A proline in a surface loop of Diflavin flavoprotein A 1, from Planctomycetia, presents a small nonpolar ring among charged neighbors. This protein is the target, and the binder is a helical miniprotein of 91 residues.

Target sequence: MSDPLPVLGRVPSGIFILTIGRGERATGMLASWVMQAGFEPPCVTVAVKRGRYVAEWLAAGEPFVLNVVGEKQHQFLKQFGKGFEPGEAAFEGVDVEAASNGVPALVGVVGRLECLPVSHVDSGDHLIFLATVTGGELSSAELPPMVHVRKSGANY

Starting binder sequence: SSEEEIERRVEEFRKEVQLLIDVIEKYRKLKRVKELEEAKKKVKRVIRKYRKLSKEVRKKVRKDFKEAMKAYTDFFLYFEENKDKIEEELR

In silico complex, binder last:
Amino acid sequence: MSDPLPVLGRVPSGIFILTIGRGERATGMLASWVMQAGFEPPCVTVAVKRGRYVAEWLAAGEPFVLNVVGEKQHQFLKQFGKGFEPGEAAFEGVDVEAASNGVPALVGVVGRLECLPVSHVDSGDHLIFLATVTGGELSSAELPPMVHVRKSGANY
Amino acid sequence: SSEEEIERRVEEFRKEVQLLIDVIEKYRKLKRVKELEEAKKKVKRVIRKYRKLSKEVRKKVRKDFKEAMKAYTDFFLYFEENKDKIEEELR
């Protein structure tokens, strides 16, 4: 019997930290299902697991940042991979600066994309957000982006 | 002429941007959730109209589009940071 999961696991993705909010409400989460979705205006899709409160903020239209994680920068996966409660300090021990849209951005990553959610579709266990890229900055052009490949499409 | 058509489309787009800016300014005076919902509707309309413009028109209004996106983003983030205080003032 054919099994699509090993093939899905071989579809490579990047690794991103999605940062959102400003001031005391600012938070971040690990995201890997990000894809460019258009040229003009530039846009991306971002899949976020249903039930995450960040998904509710995105559905409400909240601006966010995608921080492109570089090869070997595993500290960001460790920091943001476990998740945060609303109001929990997400950036302890991590250097941040404000992006042009005012959202915290990680220092030392490959670069960042400033995003505005426009709409979303429901895939079942995720919401897939279409977002307009309103700005961005390439910070470390020489740093290769992290590429993520799995053995199975059943897990992140 | 095609130049007249381009300028007409540019003017139409700039009007859409101004409608969004007007809502944002109205919010600064009134500080109501209604203006946030109206601004969300108008920014989506601005984005939709921008997508449908020809290459020549988009080139002429790209700065206007970027300014609209920044204005809306600043507005949204200000509202979210301050909405608990705004709700408390309305009690």

The structures and effects described here are predictions from a structural model, plausible but never checked by experiment.

The proline is the target's Pro63, and the binder's third helix covers it with Thr73, Phe76 and Leu77. The binder's Tyr50, Arg51, Arg58, Arg62 and Phe65 meet a second target loop at Glu40 and Pro41. Each mutant is made from the best binder so far, called the parent, and is compared with it.

The first mutant has phenylalanine in place of Leu77, which rests against the target's Arg22, Pro63 and Val103. Predicted binding is stronger, and this becomes the parent. The ring keeps the same partners, probably covering them more fully, while the binder's Lys44 gains contact with the target's Val118 and a hydrogen bond to its backbone.

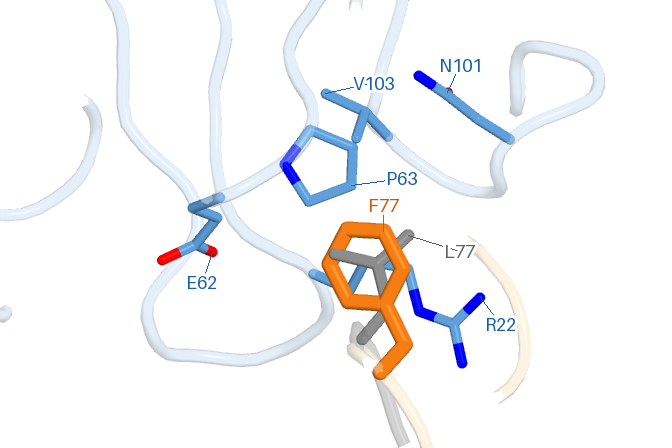
Phenylalanine in place of Leu77 beside Arg22, Pro63 and Val103, with the old side chain gray, the new one orange and target residues blue. The close-ups each come from a single predicted structure, whose polar contacts are dashed; only those that persist from model to model count as bonds in the text.

Next come tyrosine in place of Lys66, which has no lasting partner, and isoleucine in place of Thr73, which touches the target's Pro63 and Asn101. The pair is computed to be favorable and is kept. Both new side chains reach the target's Thr134, and Ile73 retains the old contacts. Broader nonpolar packing along the third helix is the likely gain, though neither mutation can be credited alone.

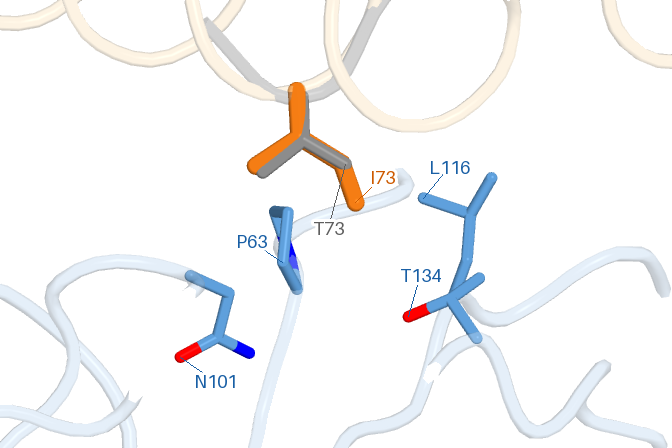
Isoleucine in place of Thr73, with the target's Pro63, Asn101 and Thr134.

Phenylalanine in place of Tyr50 is combined with leucine in place of both Arg62 and Phe77. In the parent, Tyr50 hydrogen-bonds to the target's Glu40, Arg62 forms a salt bridge with it, and Phe77 covers the Pro63 patch. Predicted binding is far weaker, and the parent stays. The mutant has no reliable placement on the target, plausibly because the carboxylate loses polar partners just as the proline loses an aromatic neighbor.

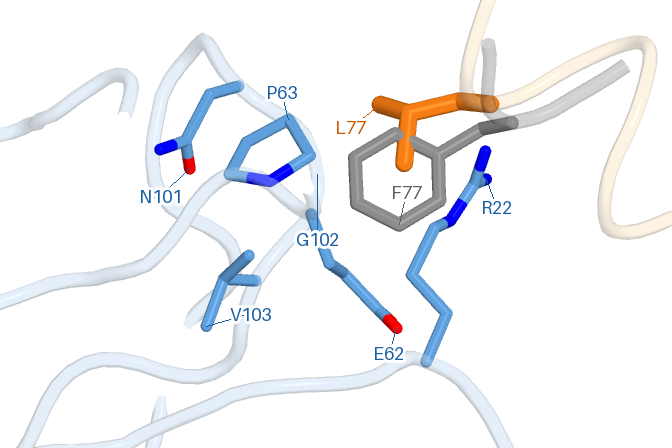
Leucine in place of Phe77, with the target's Arg22, Glu62, Pro63 and Val103.

Another mutant carries leucine in place of Lys44, a second-helix residue lying against the target's Val118, and glutamine in place of Glu81, which pairs with the target's Arg22. It is predicted to bind worse and is dropped. Leu44 still touches Val118, but neutral Gln81 holds no partner, making the lost salt bridge the likelier cause.

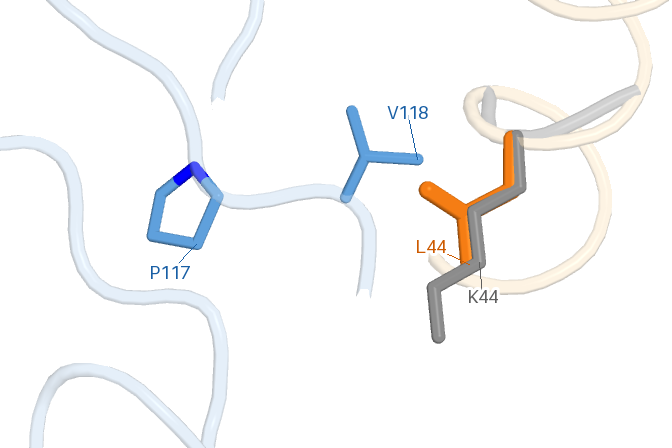
Leucine in place of Lys44, near the target's Pro117 and Val118.

Glutamine in place of Glu81, the partner of the target's Arg22, is then joined by glutamate in place of Tyr66, which leans on the target's Thr134. This combination is predicted to be very harmful and is discarded. No dependable bound arrangement emerges. Beyond removing the salt bridge, it trades a ring for a negative charge near the target's Glu40, which may repel it.

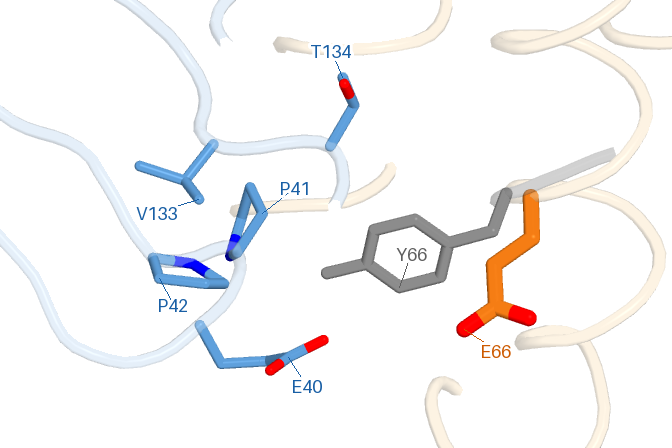
Glutamate in place of Tyr66, overlaid on the parent's pose near the target's Glu40, Pro41 and Thr134.

Leucine in place of Phe77 now appears alone, where the ring contacts the target's Arg22, Glu62, Pro63 and Val103. Predicted binding is much weaker, so phenylalanine stays. Leucine touches only Arg22 and Asn101 of the target, and the binder's Arg58, Tyr66 and Ile73 lose contacts as well. Although the starting binder has leucine here, the ring now seems to help seat the whole helix.

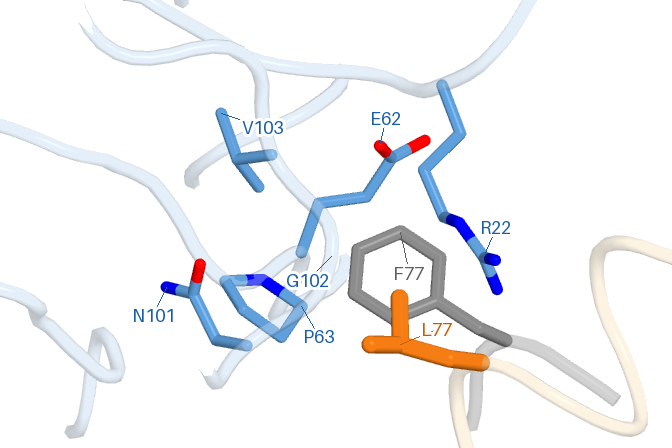
Leucine in place of Phe77, among the target's Arg22, Pro63, Asn101 and Val103.

The following mutant has alanine in place of Val43, which grazes the target's Leu116, valine in place of Arg51, which lies on the target's Pro41, and asparagine in place of Phe77 on the Pro63 patch. The set is computed to be strongly unfavorable and is not kept. Val51 still meets Pro41, whereas Ala43 has no regular partner. Asn77 touches the target's Arg22 and hydrogen-bonds to its Asn101 backbone, but leaves Pro63 and Val103; the new bond apparently cannot repay the lost packing.

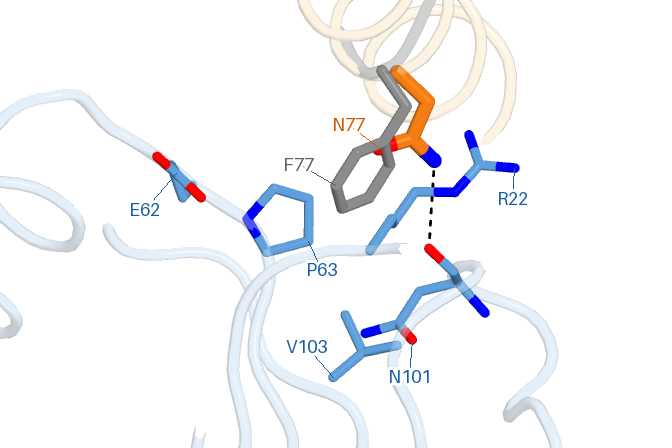
Asparagine in place of Phe77, with the target's Arg22, Pro63 and Asn101.

Asparagine in place of Arg51, threonine in place of Ile73 and leucine in place of Phe77 together alter contacts with both target prolines, Pro41 for the first and Pro63 for the others. The mutant is predicted to bind far worse, leaving the parent unchanged. Its position on the target is uncertain. Leu77 could account for the decline by itself, so little can be inferred about its companions.

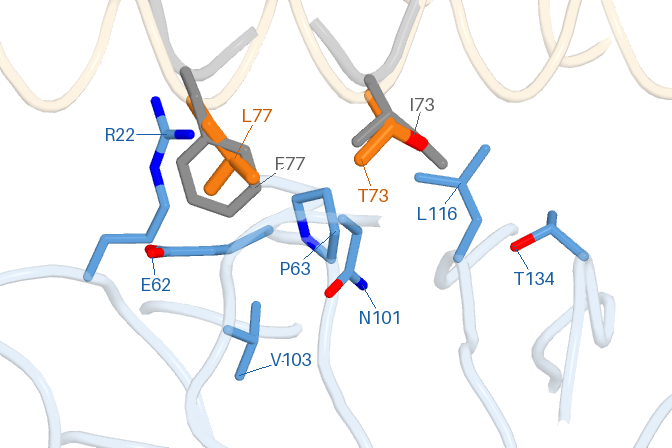
Leucine in place of Phe77 and threonine in place of Ile73, with the target's Pro63, Asn101 and Thr134.

Methionine in place of Lys40 comes with histidine in place of Met69 and tryptophan in place of Glu81. On the target, the old residues respectively hydrogen-bond to the Ala60 backbone, touch Thr134 and pair with Arg22. Predicted binding is weaker, and the mutant is set aside. Met40 finds the target's Leu116 and Val118, and His69 adds contact with Leu116 and a hydrogen bond to the target's Thr132, but Trp81 engages nothing consistently. The new contacts seem to be worth less than those surrendered.

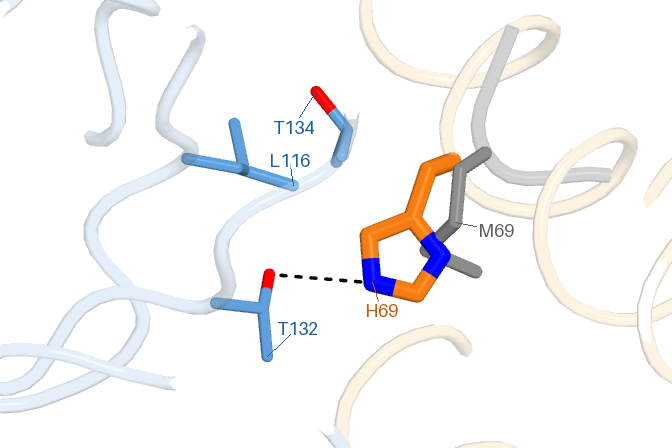
Histidine in place of Met69, with the target's Leu116, Thr132 and Thr134.

Farther along the third helix, arginine in place of Glu80 and glutamate in place of Asp84 change residues that lack stable target contacts in the parent. These mutations are predicted to be helpful and are carried forward. Arg80 forms a salt bridge with the target's Glu62, despite lying near the target's positive Arg25, while Glu84 has no partner in this structure. The attraction probably outweighs the repulsion, though the mutations are not tested separately.

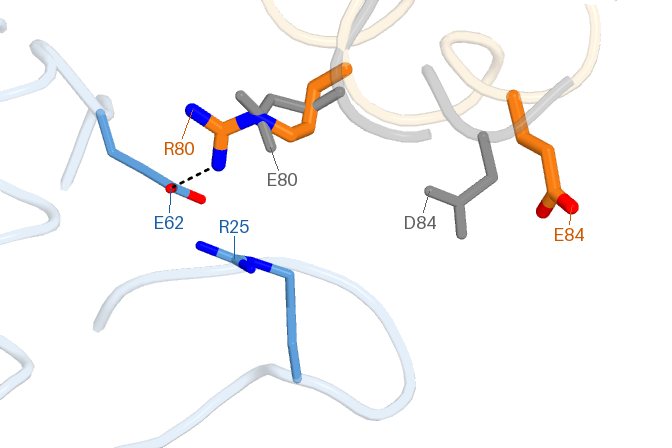
Arginine in place of Glu80 and glutamate in place of Asp84, with the target's Arg25 and Glu62.

Isoleucine in place of Lys40, the hydrogen-bond donor to the target's Ala60, is paired with aspartate in place of Phe77, which covers the target's Arg22, Pro63 and Val103. The result is computed to be highly unfavorable, and the parent stands. No trustworthy complex is obtained. Isoleucine's side chain cannot donate the bond, and a short carboxylate presumably suits the nonpolar patch poorly, even with an arginine nearby.

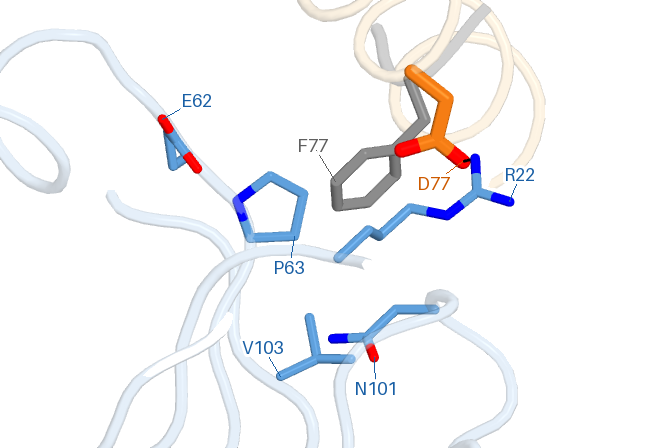
Aspartate in place of Phe77, with the target's Arg22, Pro63 and Val103.

Glutamate in place of both Asp64 and Asp74 lengthens third-helix side chains that have no persistent target partners. Predicted binding is about the same, and neither is adopted. Both remain unengaged, and a new hydrogen bond from the binder's Tyr66 to the target's Glu40 brings no evident benefit.

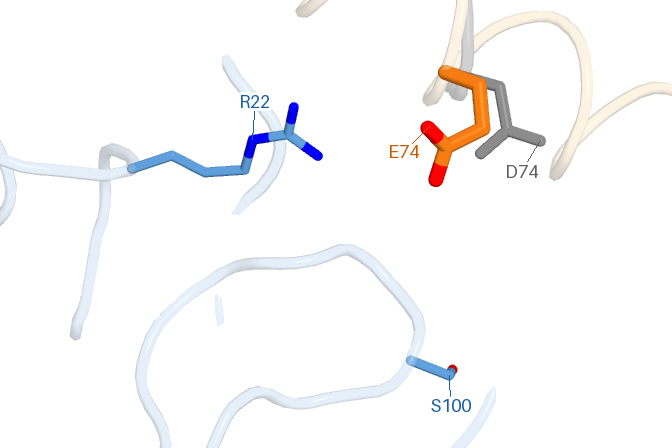
Glutamate in place of Asp74, near the target's Arg22 and Ser100.

A further mutant has aspartate in place of Arg51, leucine in place of Phe77 and glutamine in place of Glu81. On the target, the arginine brushes Glu40, Pro41 and Leu130, the ring covers the Pro63 patch, and the glutamate pairs with Arg22. Predicted binding is far weaker, and the mutant is abandoned. Its contacts cannot be assigned with confidence, but losing the ring and the salt bridge is probably costly, and an acid near Glu40 may add repulsion.

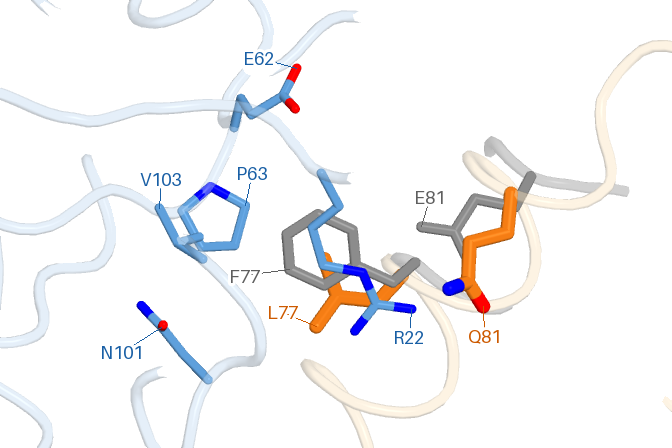
Leucine in place of Phe77 and glutamine in place of Glu81, overlaid on the parent's pose by the target's Arg22 and Pro63.

Arginine in place of Lys60 accompanies glutamate in place of Asp74, both at third-helix positions without a regular target contact. The pair is predicted to be harmless but no improvement, so it is not retained. The charges are conserved and neither new residue engages the target, which likely explains the indifference.

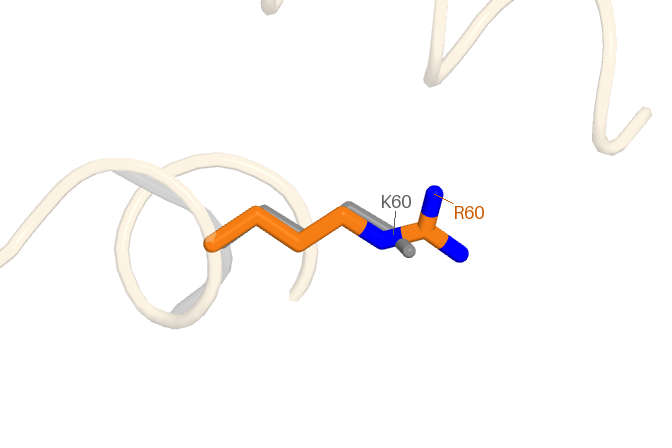
Arginine in place of Lys60, with no target residue close enough to draw.

Threonine in place of Leu30 in the first helix and glycine in place of Leu36 in the second are combined with glutamate in place of Asp74. None of the old residues holds a target contact. This mutant is predicted to bind better and becomes the parent. Glu74 takes over from the binder's Glu81 in pairing with the target's Arg22, Tyr66 hydrogen-bonds to the target's Glu40, and Phe77 loses touch with the target's Val103. Since Glu74 brings no gain in earlier combinations, Thr30 and Gly36 may act indirectly; neither engages the target, and the contacts do not settle their role.

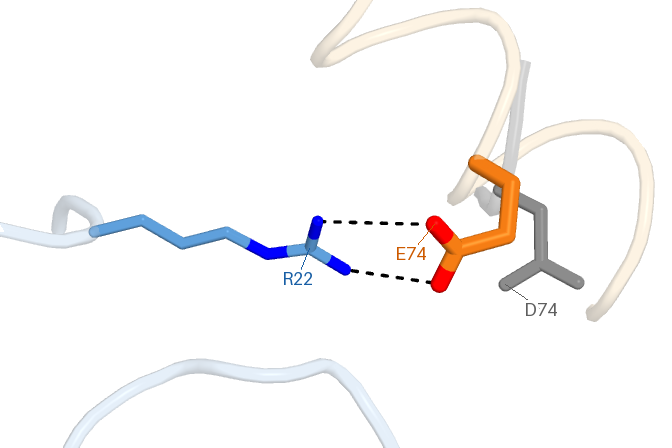
Glutamate in place of Asp74, beside the target's Arg22.

Lysine in place of Leu19 and leucine in place of Glu35 alter the first and second helices away from the interface. They are computed to be neutral, and the parent is retained. The new side chains also stay clear of the target, presumably why the changes in charge matter little.

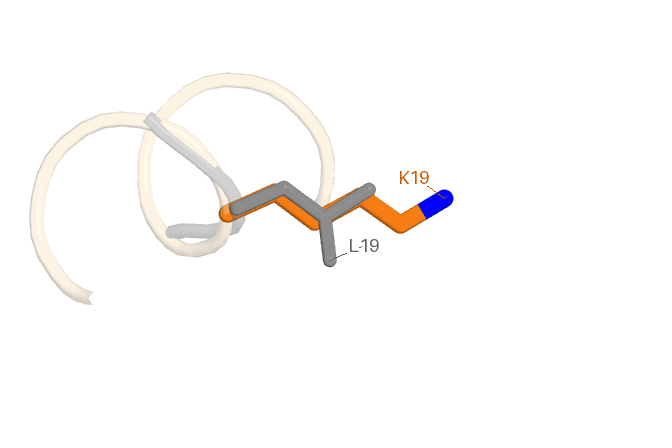
Lysine in place of Leu19, with no target residue within drawing range.

Leucine in place of Glu35 recurs with arginine in place of Lys42, another second-helix residue lacking a target partner. Predicted binding is essentially unchanged, and neither is kept. As that result suggests, neither replacement joins the interface.

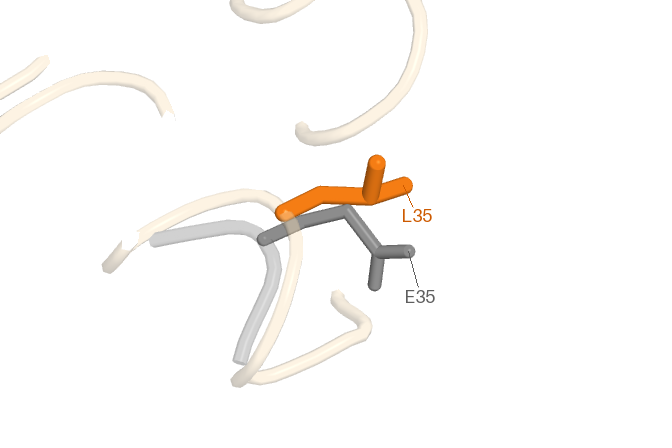
Leucine in place of Glu35, with no target residue near enough to show.

Lysine in place of Arg28 changes a first-helix residue that makes no sustained target contact. The mutant is predicted to bind about as well as the parent, which stays. Lysine preserves the charge and likewise finds no partner, so little effect is expected.

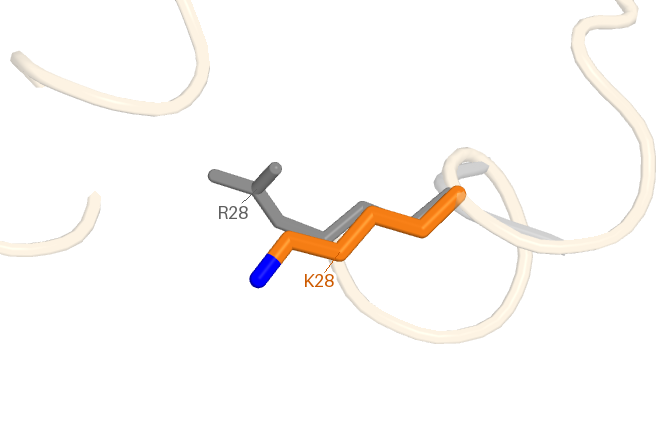
Lysine in place of Arg28, with no target residue in view.

The best design overall carries Thr30, Gly36, Tyr66, Ile73, Glu74, Phe77, Arg80 and Glu84. Its predicted binding is far stronger than that of the starting binder, and its interface is modelled with confidence.

Final binder sequence: SSEEEIERRVEEFRKEVQLLIDVIEKYRKTKRVKEGEEAKKKVKRVIRKYRKLSKEVRKKVRKDFYEAMKAYIEFFFYFRENKEKIEEELR

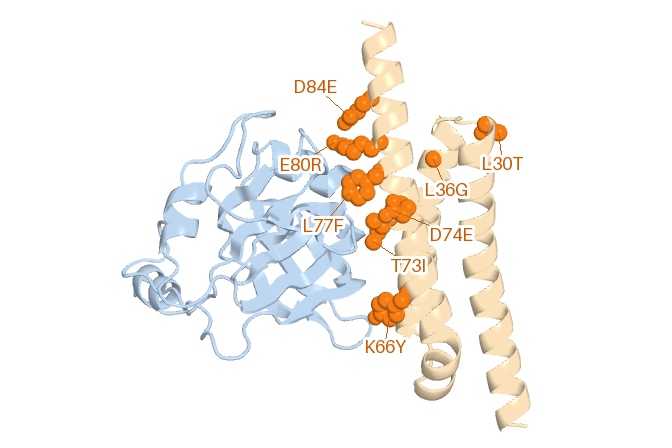
The whole final complex, with the target pale blue, the binder pale orange and side chains that differ from the start as orange spheres.

The predictions favor, above all, broad nonpolar cover for the target's Pro63, supplied by the binder's Ile73, Phe76 and Phe77. The evidence is clearest for the aromatic ring at position 77, where phenylalanine is preferred to leucine in both directions of exchange. Alongside, the binder's Met69 and Tyr72 extend the packing to the target's Thr134 and Leu116. At the other target loop, Glu40 accepts hydrogen bonds from the binder's Tyr50 and Tyr66 and touches its Arg58, while Pro41 lies against the binder's Arg51 and Phe65. Several of these positions are never varied, so their preferences remain untested.

Around this center, the predictions favor complementary polar groups. The binder's Glu74 pairs with the target's Arg22, its Arg80 with the target's Glu62 and, in the final complex, its Glu84 with the target's Arg25, while its Lys40 donates a hydrogen bond to the target's Ala60 backbone. They disfavor smaller or polar residues at binder position 77, and combinations that leave the target's Arg22 without an acid, strip its Glu40 of polar partners or set a negative charge beside that glutamate.